# Substitutions in a minibinder against a Heligmosomoides polygyrus protein

The target was an endo/exonuclease/phosphatase domain-containing protein from Heligmosomoides polygyrus, possibly a single domain of it.

Target sequence: MRGLPRAERPRPKKLVRMGTLNVGTMTGRSREVADLMKRRRIEVLCLQETRWKGAKAKEIGEGVKLFYNGVDTKRNGVGIAVAESLKDSVTAVQRISDRIMSLRLDTKEGYWTVMSVYAP

The site consisted mainly of target strands, around Val16 to Asn22 and Tyr111 to Ala119, bordered by loops and helical residues such as Arg40.

Starting binder, 64 residues: MSYSALVVPFRPRGSDEEPDLAIVLPGAEPRTLAEIIIDPDRPGRVLLIIERADGTRIAIEVDR

In silico complex, binder last:
């Protein structure tokens, strides 16, 4: 009858998918967050109410790296989780408070500053 | 008032101009996911998808 046109396109444009999630706690939920990012194809996920203490980065599964900042385990805490494809693109981390942090990403498409904010 | 916000300034490679777009997401109830989809060639256009805990999804196109 007819063929569907398919060839002759430039390579597909990569869309950038990001998200934000108030996770309520990261304790016991690292795999859940990593699986969510994989399932929804989210490359950068801002997280609030992590309730993890410290200024650290941690692998949480599926090649996802979580940068986080917090003061105690009872309230607040923010994080930014980055998919495996973007881990090497992180060029700066600013841990401003247990309610605000940011990452800078240097990608082929340009520079991104991503900020996770918890403002109750 | 409880807000969680994502601000994503974007600067195309090779530009020294500061971007005039900042994307601020409204705060979400716990466990509510909000997603942003950005075409780097059209950074003034953003698709925002909010998925509530009951599984309903709202898609909003934001243009500059």
């Amino acid at each position: 009858m007819r063929g569907l046109p398919r060839a002759e396109r430039p390579r597909p444009k990569k869309l950038v998918r990001m998200g934000t999630l108030n996770v309520g706690t990261m304790t016991g939920r690292s795999r859940e967050v990593a699986d969510l990012m994989k399932r929804r194809r989210i490359e950068v996920l801002c997280l609030q109410e992590t309730r993890w203490k410290g200024a650290k980065a941690k692998e949480i599964g599926e090649g996802v790296k979580l940068f986080y900042n917090g003061v105690d385990t009872k309230r607040n805490g923010v994080g930014i989780a980055v998919a495996e494809s973007l881990k090497d693109s992180v060029t700066a981390v600013q841990r401003i408070s247990d309610r605000i942090m940011s990452l800078r990403l240097d990608t082929k498409e340009g520079y991104w500053t991503v900020m996770s904010v918890y403002a109750p | 008032m409880s807000y969680s916000a994502l601000v994503v300034p974007f600067r195309p490679r090779g530009s020294d101009e500061e971007p005039d777009l900042a994307i601020v997401l409204p705060g979400a109830e716990p466990r509510t996911l909000a997603e942003i989809i950005i075409d780097p060639d059209r950074p003034g256009r953003v698709l925002l998808i909010i998925e509530r805990a009951d599984g309903t999804r709202i898609a909003i196109e934001v243009d500059r």

The binder's first strand paired with the target's Tyr111 to Ala119, and its third with the target's Val16 to Thr20. All structures and binding changes here were computed by a prediction model, not measured. Each round altered the best design so far, called the parent.

## Round 1: P9S

Per the model, binding after P9S moved sharply upward. In the first strand, binder Pro9 had packed against target Thr113 and shared a backbone hydrogen bond with it. Serine kept the bond and lost the packing, while binder Ser2 and Ala5 gained contacts with target Tyr118 and Gln48, respectively. Proline lacks an amide hydrogen and restricts the backbone, so removing it probably let the strand pair more regularly. This variant became the parent.

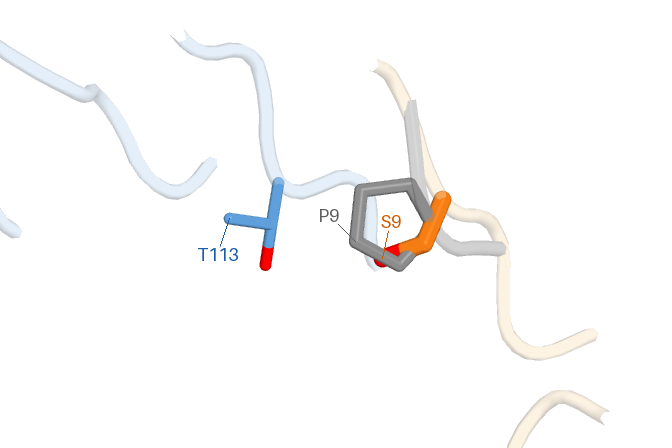
P9S beside target Thr113, with the old side chain in gray, the new one in orange and target residues in blue. Each close-up shows one of several predicted models, with close polar atoms joined by dashes; the text goes by what most predictions agree on, which may be fewer bonds.

## Round 2: L47P

When L47P was introduced, predicted binding was essentially unchanged. Neither residue at this position in the binder's fourth strand touched the target consistently. Elsewhere, binder Ile38 and Pro40 gained packing, and one close approach between arginines replaced another. Proline may have been tolerated because this strand did not pair with the target. The parent was retained.

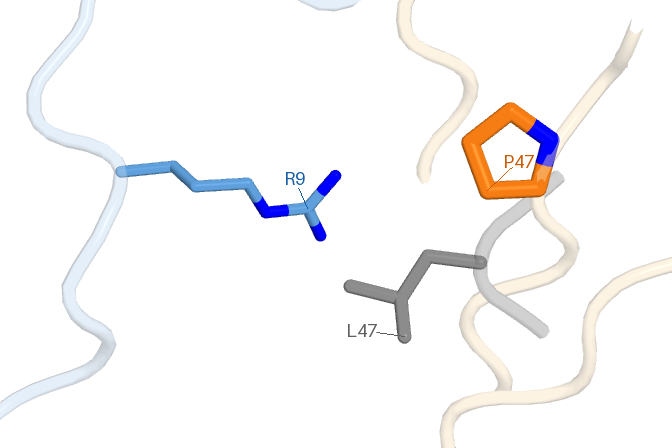
L47P with target Arg9, the old binder laid onto the new pose.

## Round 3: D20T

The prediction for D20T was enhanced binding. Position 20, in the binder's second strand, had no lasting target contact before or after, though binder Phe10 gained packing on target Tyr111, and binder Arg13 on target Gly110. Threonine favors strands more than aspartate does, so it may have helped indirectly through the fold. The substitution was carried forward.

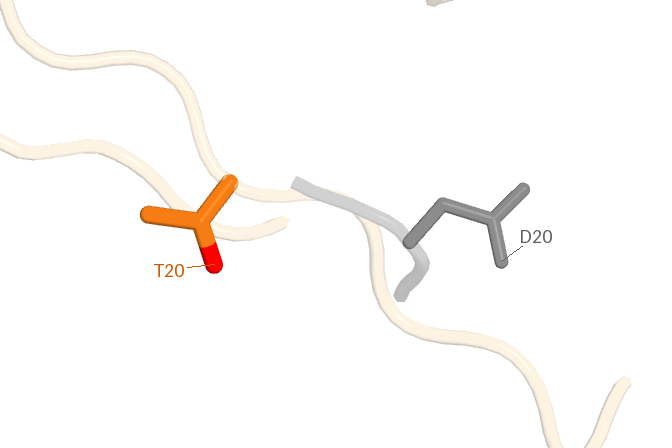
D20T, the old binder laid onto the new pose, with no target residue near enough to draw.

## Round 4: S9P

Modelled binding after S9P fell steeply. Binder Ser9 had been hydrogen-bonded through its backbone to target Thr113, but with proline restored the model could not place the binder reliably. This reversal supported the inference that proline disturbed the pairing strand. Serine stayed.

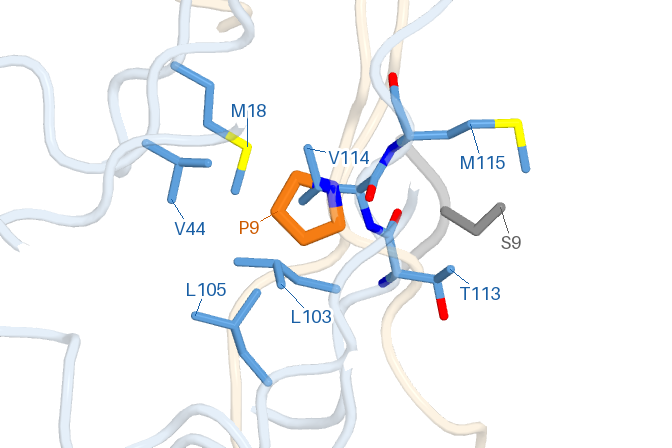
S9P laid onto the earlier design's pose, near target Thr113, Val114 and Met115.

## Round 5: R31F

Introducing R31F weakened predicted binding. The binder's loop residue Arg31 had formed a salt bridge with target Glu32, despite lying near the like-charged target Arg29. Phenylalanine kept the backbone bond to target Asn22 and packed against Val23, but gave up both charge interactions. The salt bridge was apparently worth more than the new packing and relief from repulsion. The variant was dropped.

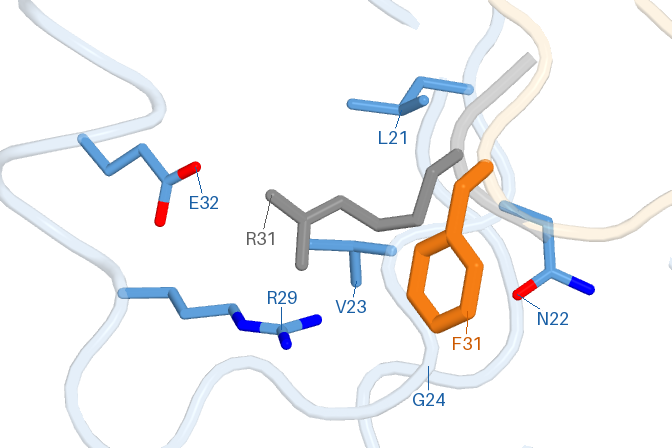
R31F among target Asn22, Val23, Arg29 and Glu32.

## Round 6: R11F

For R11F, the model called reduced binding. Binder Arg11, in the first strand, had sat near target Arg104, a seemingly unfavorable pairing. Phenylalanine removed that charge, kept the backbone bond to target Tyr111 and packed on that residue, but binder Phe10 lost its own contact there. The new ring may merely have displaced its neighbor's packing. The parent stood.

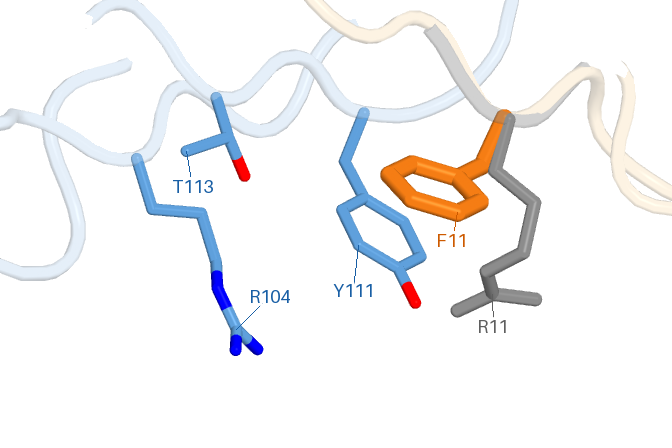
R11F with target Arg104, Tyr111 and Thr113.

## Round 7: R11I, L25T and I37D

Computed binding after R11I, L25T and I37D moved downward. Binder Ile11 kept the backbone bond to target Tyr111, and the binder's loop position 25 lost a marginal contact with target Thr20. In the third strand, binder Asp37 still packed against target Leu15 and Arg17, as isoleucine had, and added a salt bridge to Arg17. Aspartate's poor strand preference could have offset that gain, but no substitution could be blamed alone. None was kept.

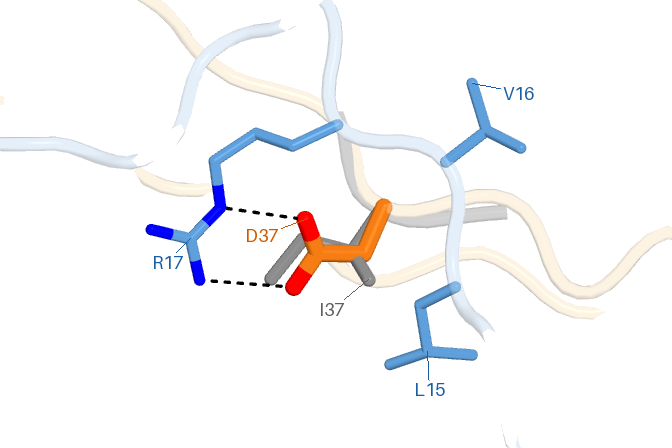
I37D beside target Leu15, Val16 and Arg17.

## Round 8: M1R

With M1R in the parent, predicted binding was weakened. Both methionine and arginine at the binder's tip only grazed target Ala119 and Pro120. Farther away, binder Pro26 gained packing on target Thr20, while the Phe10 and Arg13 contacts acquired in round 3 disappeared. The local contacts did not explain the decline, and Met1 stayed.

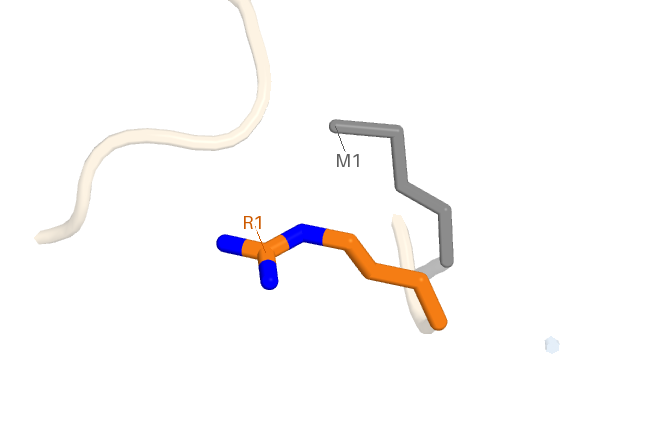
M1R, with no target residue close enough to be shown.

## Round 9: A5Q, F10W and I49V

The prediction for A5Q, F10W and I49V was greatly reduced binding. Binder Gln5 kept alanine's hydrogen bonds and added packing on target Val117. Binder Trp10 touched the same target stretch as phenylalanine, Glu109 to Trp112, and binder position 49 still just brushed target Arg40. However, binder Glu35 lost its salt bridge to target Arg17. Larger side chains in the first strand may have strained the fit, though their effects were not separated. The set was discarded.

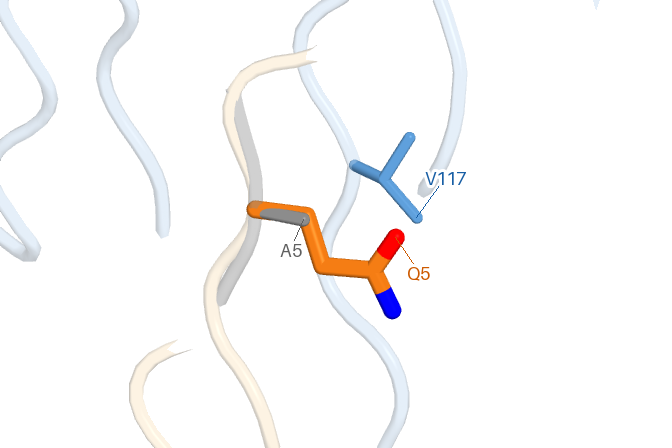
A5Q next to target Val117.

## Round 10: L6F

According to the model, binding after L6F declined. Binder Leu6 had packed from the first strand against target Gly19, Thr20 and Cys46. Phenylalanine reached target Met18 as well, while binder Phe10 lost contact with target Tyr111. A rigid ring perhaps fitted this space less comfortably than leucine, even though it touched more of the target. Leucine was retained.

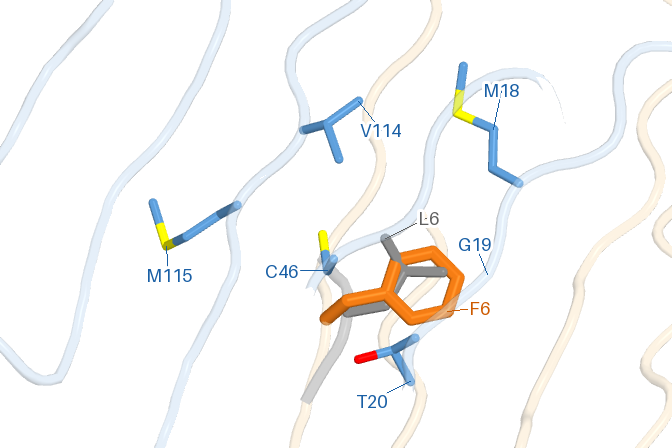
L6F among target Met18, Gly19, Thr20 and Cys46.

## Round 11: Y3H, R11E and R31E

When Y3H, R11E and R31E were introduced, predicted binding was greatly weakened. Binder positions 3 and 11 kept their backbone bonds to target Ala119 and Tyr111. Binder position 31, however, left target Asn22 and Glu32 to pack on Leu36 and form a salt bridge with Arg40. The pose shifted, and binder Ala34 lost its backbone bond to target Thr20. The charge reversal at 31 may have pulled the loop away, but it was not tested alone. The parent stood.

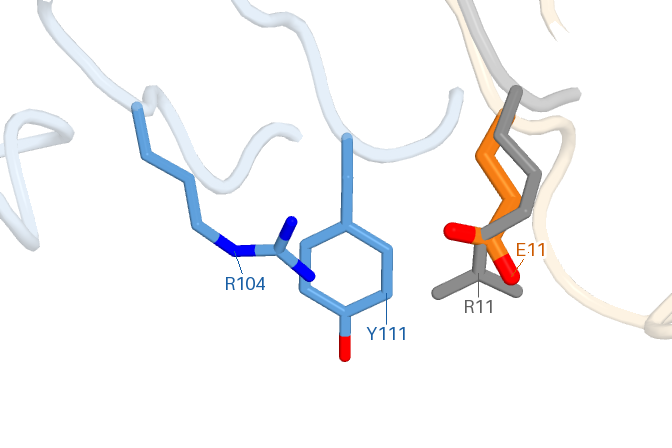
R11E with target Arg104 and Tyr111.

## Round 12: P30T and A53P

For P30T with A53P, the model called enhanced binding. Binder Pro30 had only skimmed target Asn22, whereas threonine packed against it. Binder position 53, in another loop, remained without a steady target contact, and binder Phe10 lost its packing on target Tyr111. Closer contact at 30 or a stiffer loop at 53 could each have helped. Both substitutions entered the parent.

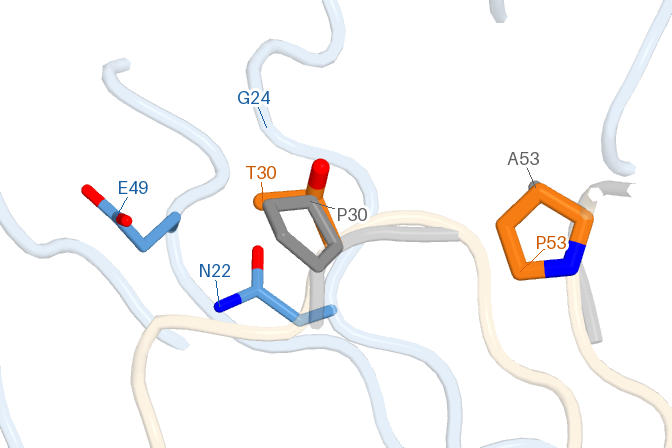
P30T and A53P, with target Asn22, Gly24 and Glu49.

## Round 13: A34S and E35D

Modelled binding after A34S and E35D dropped sharply. In the binder's third strand, position 34 lost its backbone bond to target Thr20. Binder Glu35 had formed salt bridges with target Arg17 and Arg40 and packed on Ile42; aspartate retained only Arg17 as a partner. The shorter acid probably could not span both arginines, although the lost strand pairing could also have been responsible. Neither substitution was kept.

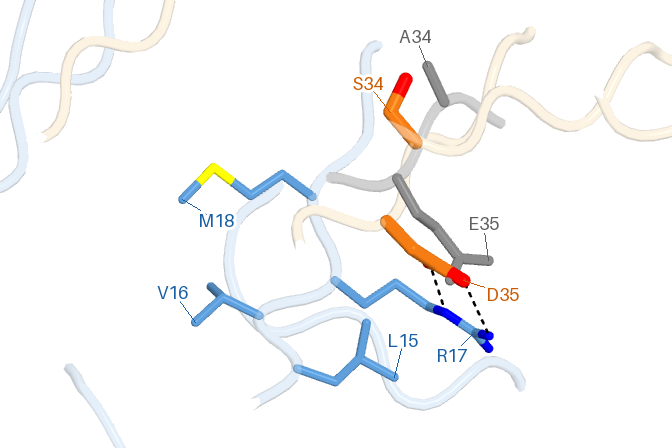
E35D and A34S near target Arg17 and Met18, the old binder laid onto the new pose.

## Round 14: Y3R, E18Q and R57M

Adding Y3R, E18Q and R57M weakened predicted binding. Binder Arg3 preserved the backbone bond to target Ala119, and the binder's loop position 18 lost faint contacts with target Arg104 and Thr113. Binder Met57 removed a like-charge approach to target Arg40. Elsewhere, binder Arg13 lost packing, and binder Gly27 lost a hydrogen bond to target Asn22. The cause was unclear, and the set was dropped.

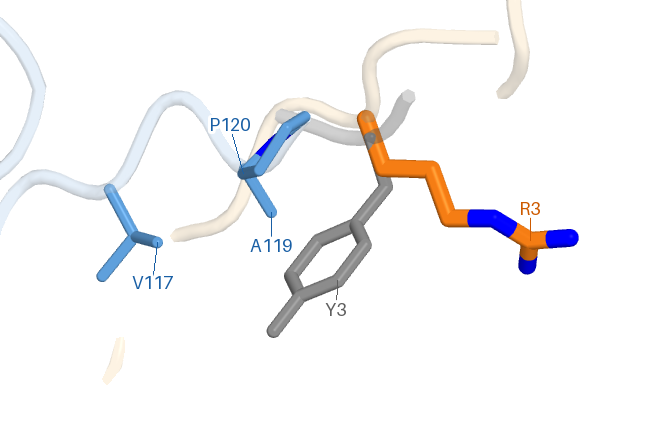
Y3R beside target Val117, Ala119 and Pro120.

## Round 15: T30Q

The prediction for T30Q was no appreciable change in binding. Glutamine in this binder loop kept threonine's packing on target Asn22 and added a hydrogen bond to target Glu49, while binder Glu18 gained a salt bridge to target Arg104. Such polar contacts may only have repaid the cost of displacing water. Thr30 stayed.

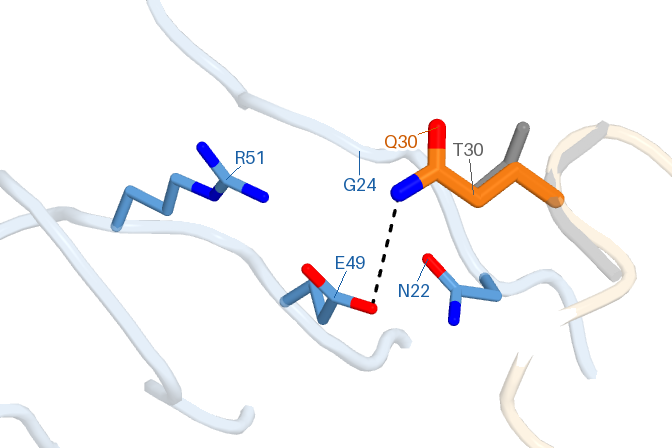
T30Q with target Asn22, Gly24, Glu49 and Arg51.

## Round 16: S9P, E18L and I37V

Per the model, binding after S9P, E18L and I37V moved far downward. No dependable pose emerged, so the parent's contacts, including binder Ser9 with target Thr113 and binder Ile37 with target Leu15 and Arg17, could not be compared. S9P alone had done the same in round 4, making it the likely cause and leaving the other substitutions unresolved. The parent was retained.

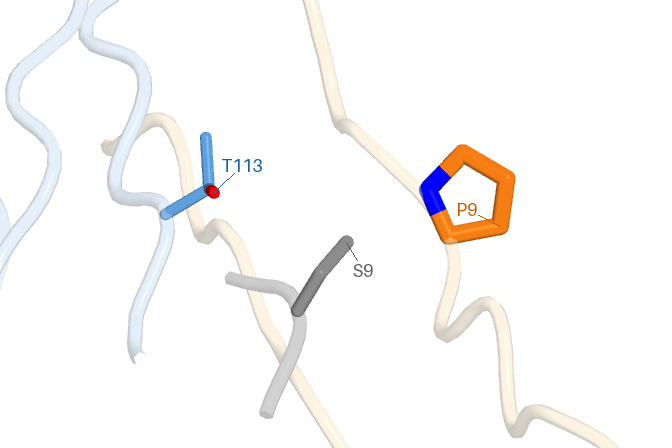
S9P beside target Thr113, the variant laid onto the earlier design's pose.

## Round 17: V7I, L21T and A59E

When V7I, L21T and A59E were introduced, predicted binding improved. Binder Ile7 kept valine's backbone bond to target Met115 and added packing against it, plausibly through its extra carbon. Binder positions 21 and 59, in the second and fifth strands, made no lasting target contact before or after. Binder Arg13 traded packing for a hydrogen bond to the backbone of target Lys108. The gain belonged to the set as a whole, which became the parent.

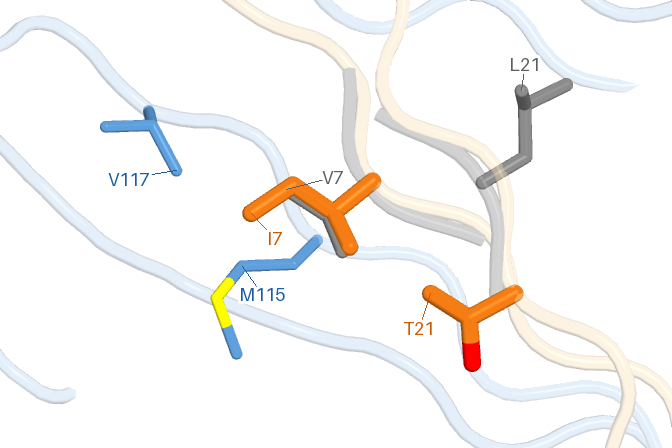
V7I and L21T, with target Met115 and Val117.

## Round 18: A34T

For A34T, the model called reduced binding. Threonine preserved the binder's backbone bond to target Thr20, but neighboring binder Leu33 lost its packing on target Leu21. New contacts from binder Glu35 and Asp39 evidently did not compensate. As in round 13, a larger, polar side chain at 34 may have disturbed the third strand's fit. Alanine stayed.

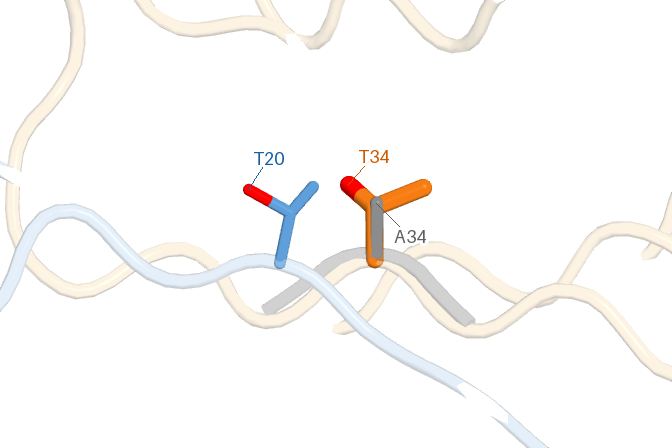
A34T next to target Thr20.

## The resulting design

The best design came from round 17 and carried V7I, P9S, D20T, L21T, P30T, A53P and A59E. Its interface was confidently modelled, and it was predicted to bind far better than the starting binder.

Final sequence: MSYSALIVSFRPRGSDEEPTTAIVLPGAETRTLAEIIIDPDRPGRVLLIIERPDGTRIEIEVDR

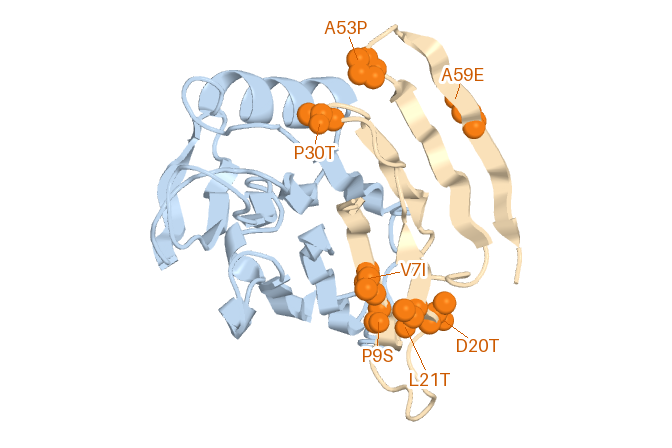
The final complex, with the target in pale blue, the binder in pale orange and side chains that differed from the start as orange spheres.

## What this target wants from a binder

Above all, the predictions favored uninterrupted strand pairing: binder positions 3, 5, 7, 9 and 11 along target Ala119 to Tyr111, and 34, 36 and 38 along target Thr20 to Val16. Serine was strongly preferred to proline at 9.

Around that backbone, the model favored moderately sized hydrophobic side chains, with leucine over phenylalanine at binder position 6 and a small alanine at 34. The best design also packed its Ile7 on target Met115, its Val8, Phe10 and Ile38 on target Trp112, and its Leu33 on target Leu21, though these were not tested singly.

The favored charges were an arginine at binder position 31 for target Glu32 and, less certainly, a glutamate at 35 long enough to reach target Arg17 and Arg40. Binder Arg13 paired with target Asp106, and every variant replacing binder Arg11 was predicted to bind less well, despite the nearby target Arg104. Threonine suited position 20, away from the interface, and threonine and glutamine served about equally at 30.

The predictions argued against proline at 9, aromatic replacements at 6, 11 and 31, and accepting an extra contact at the expense of existing pairing or packing.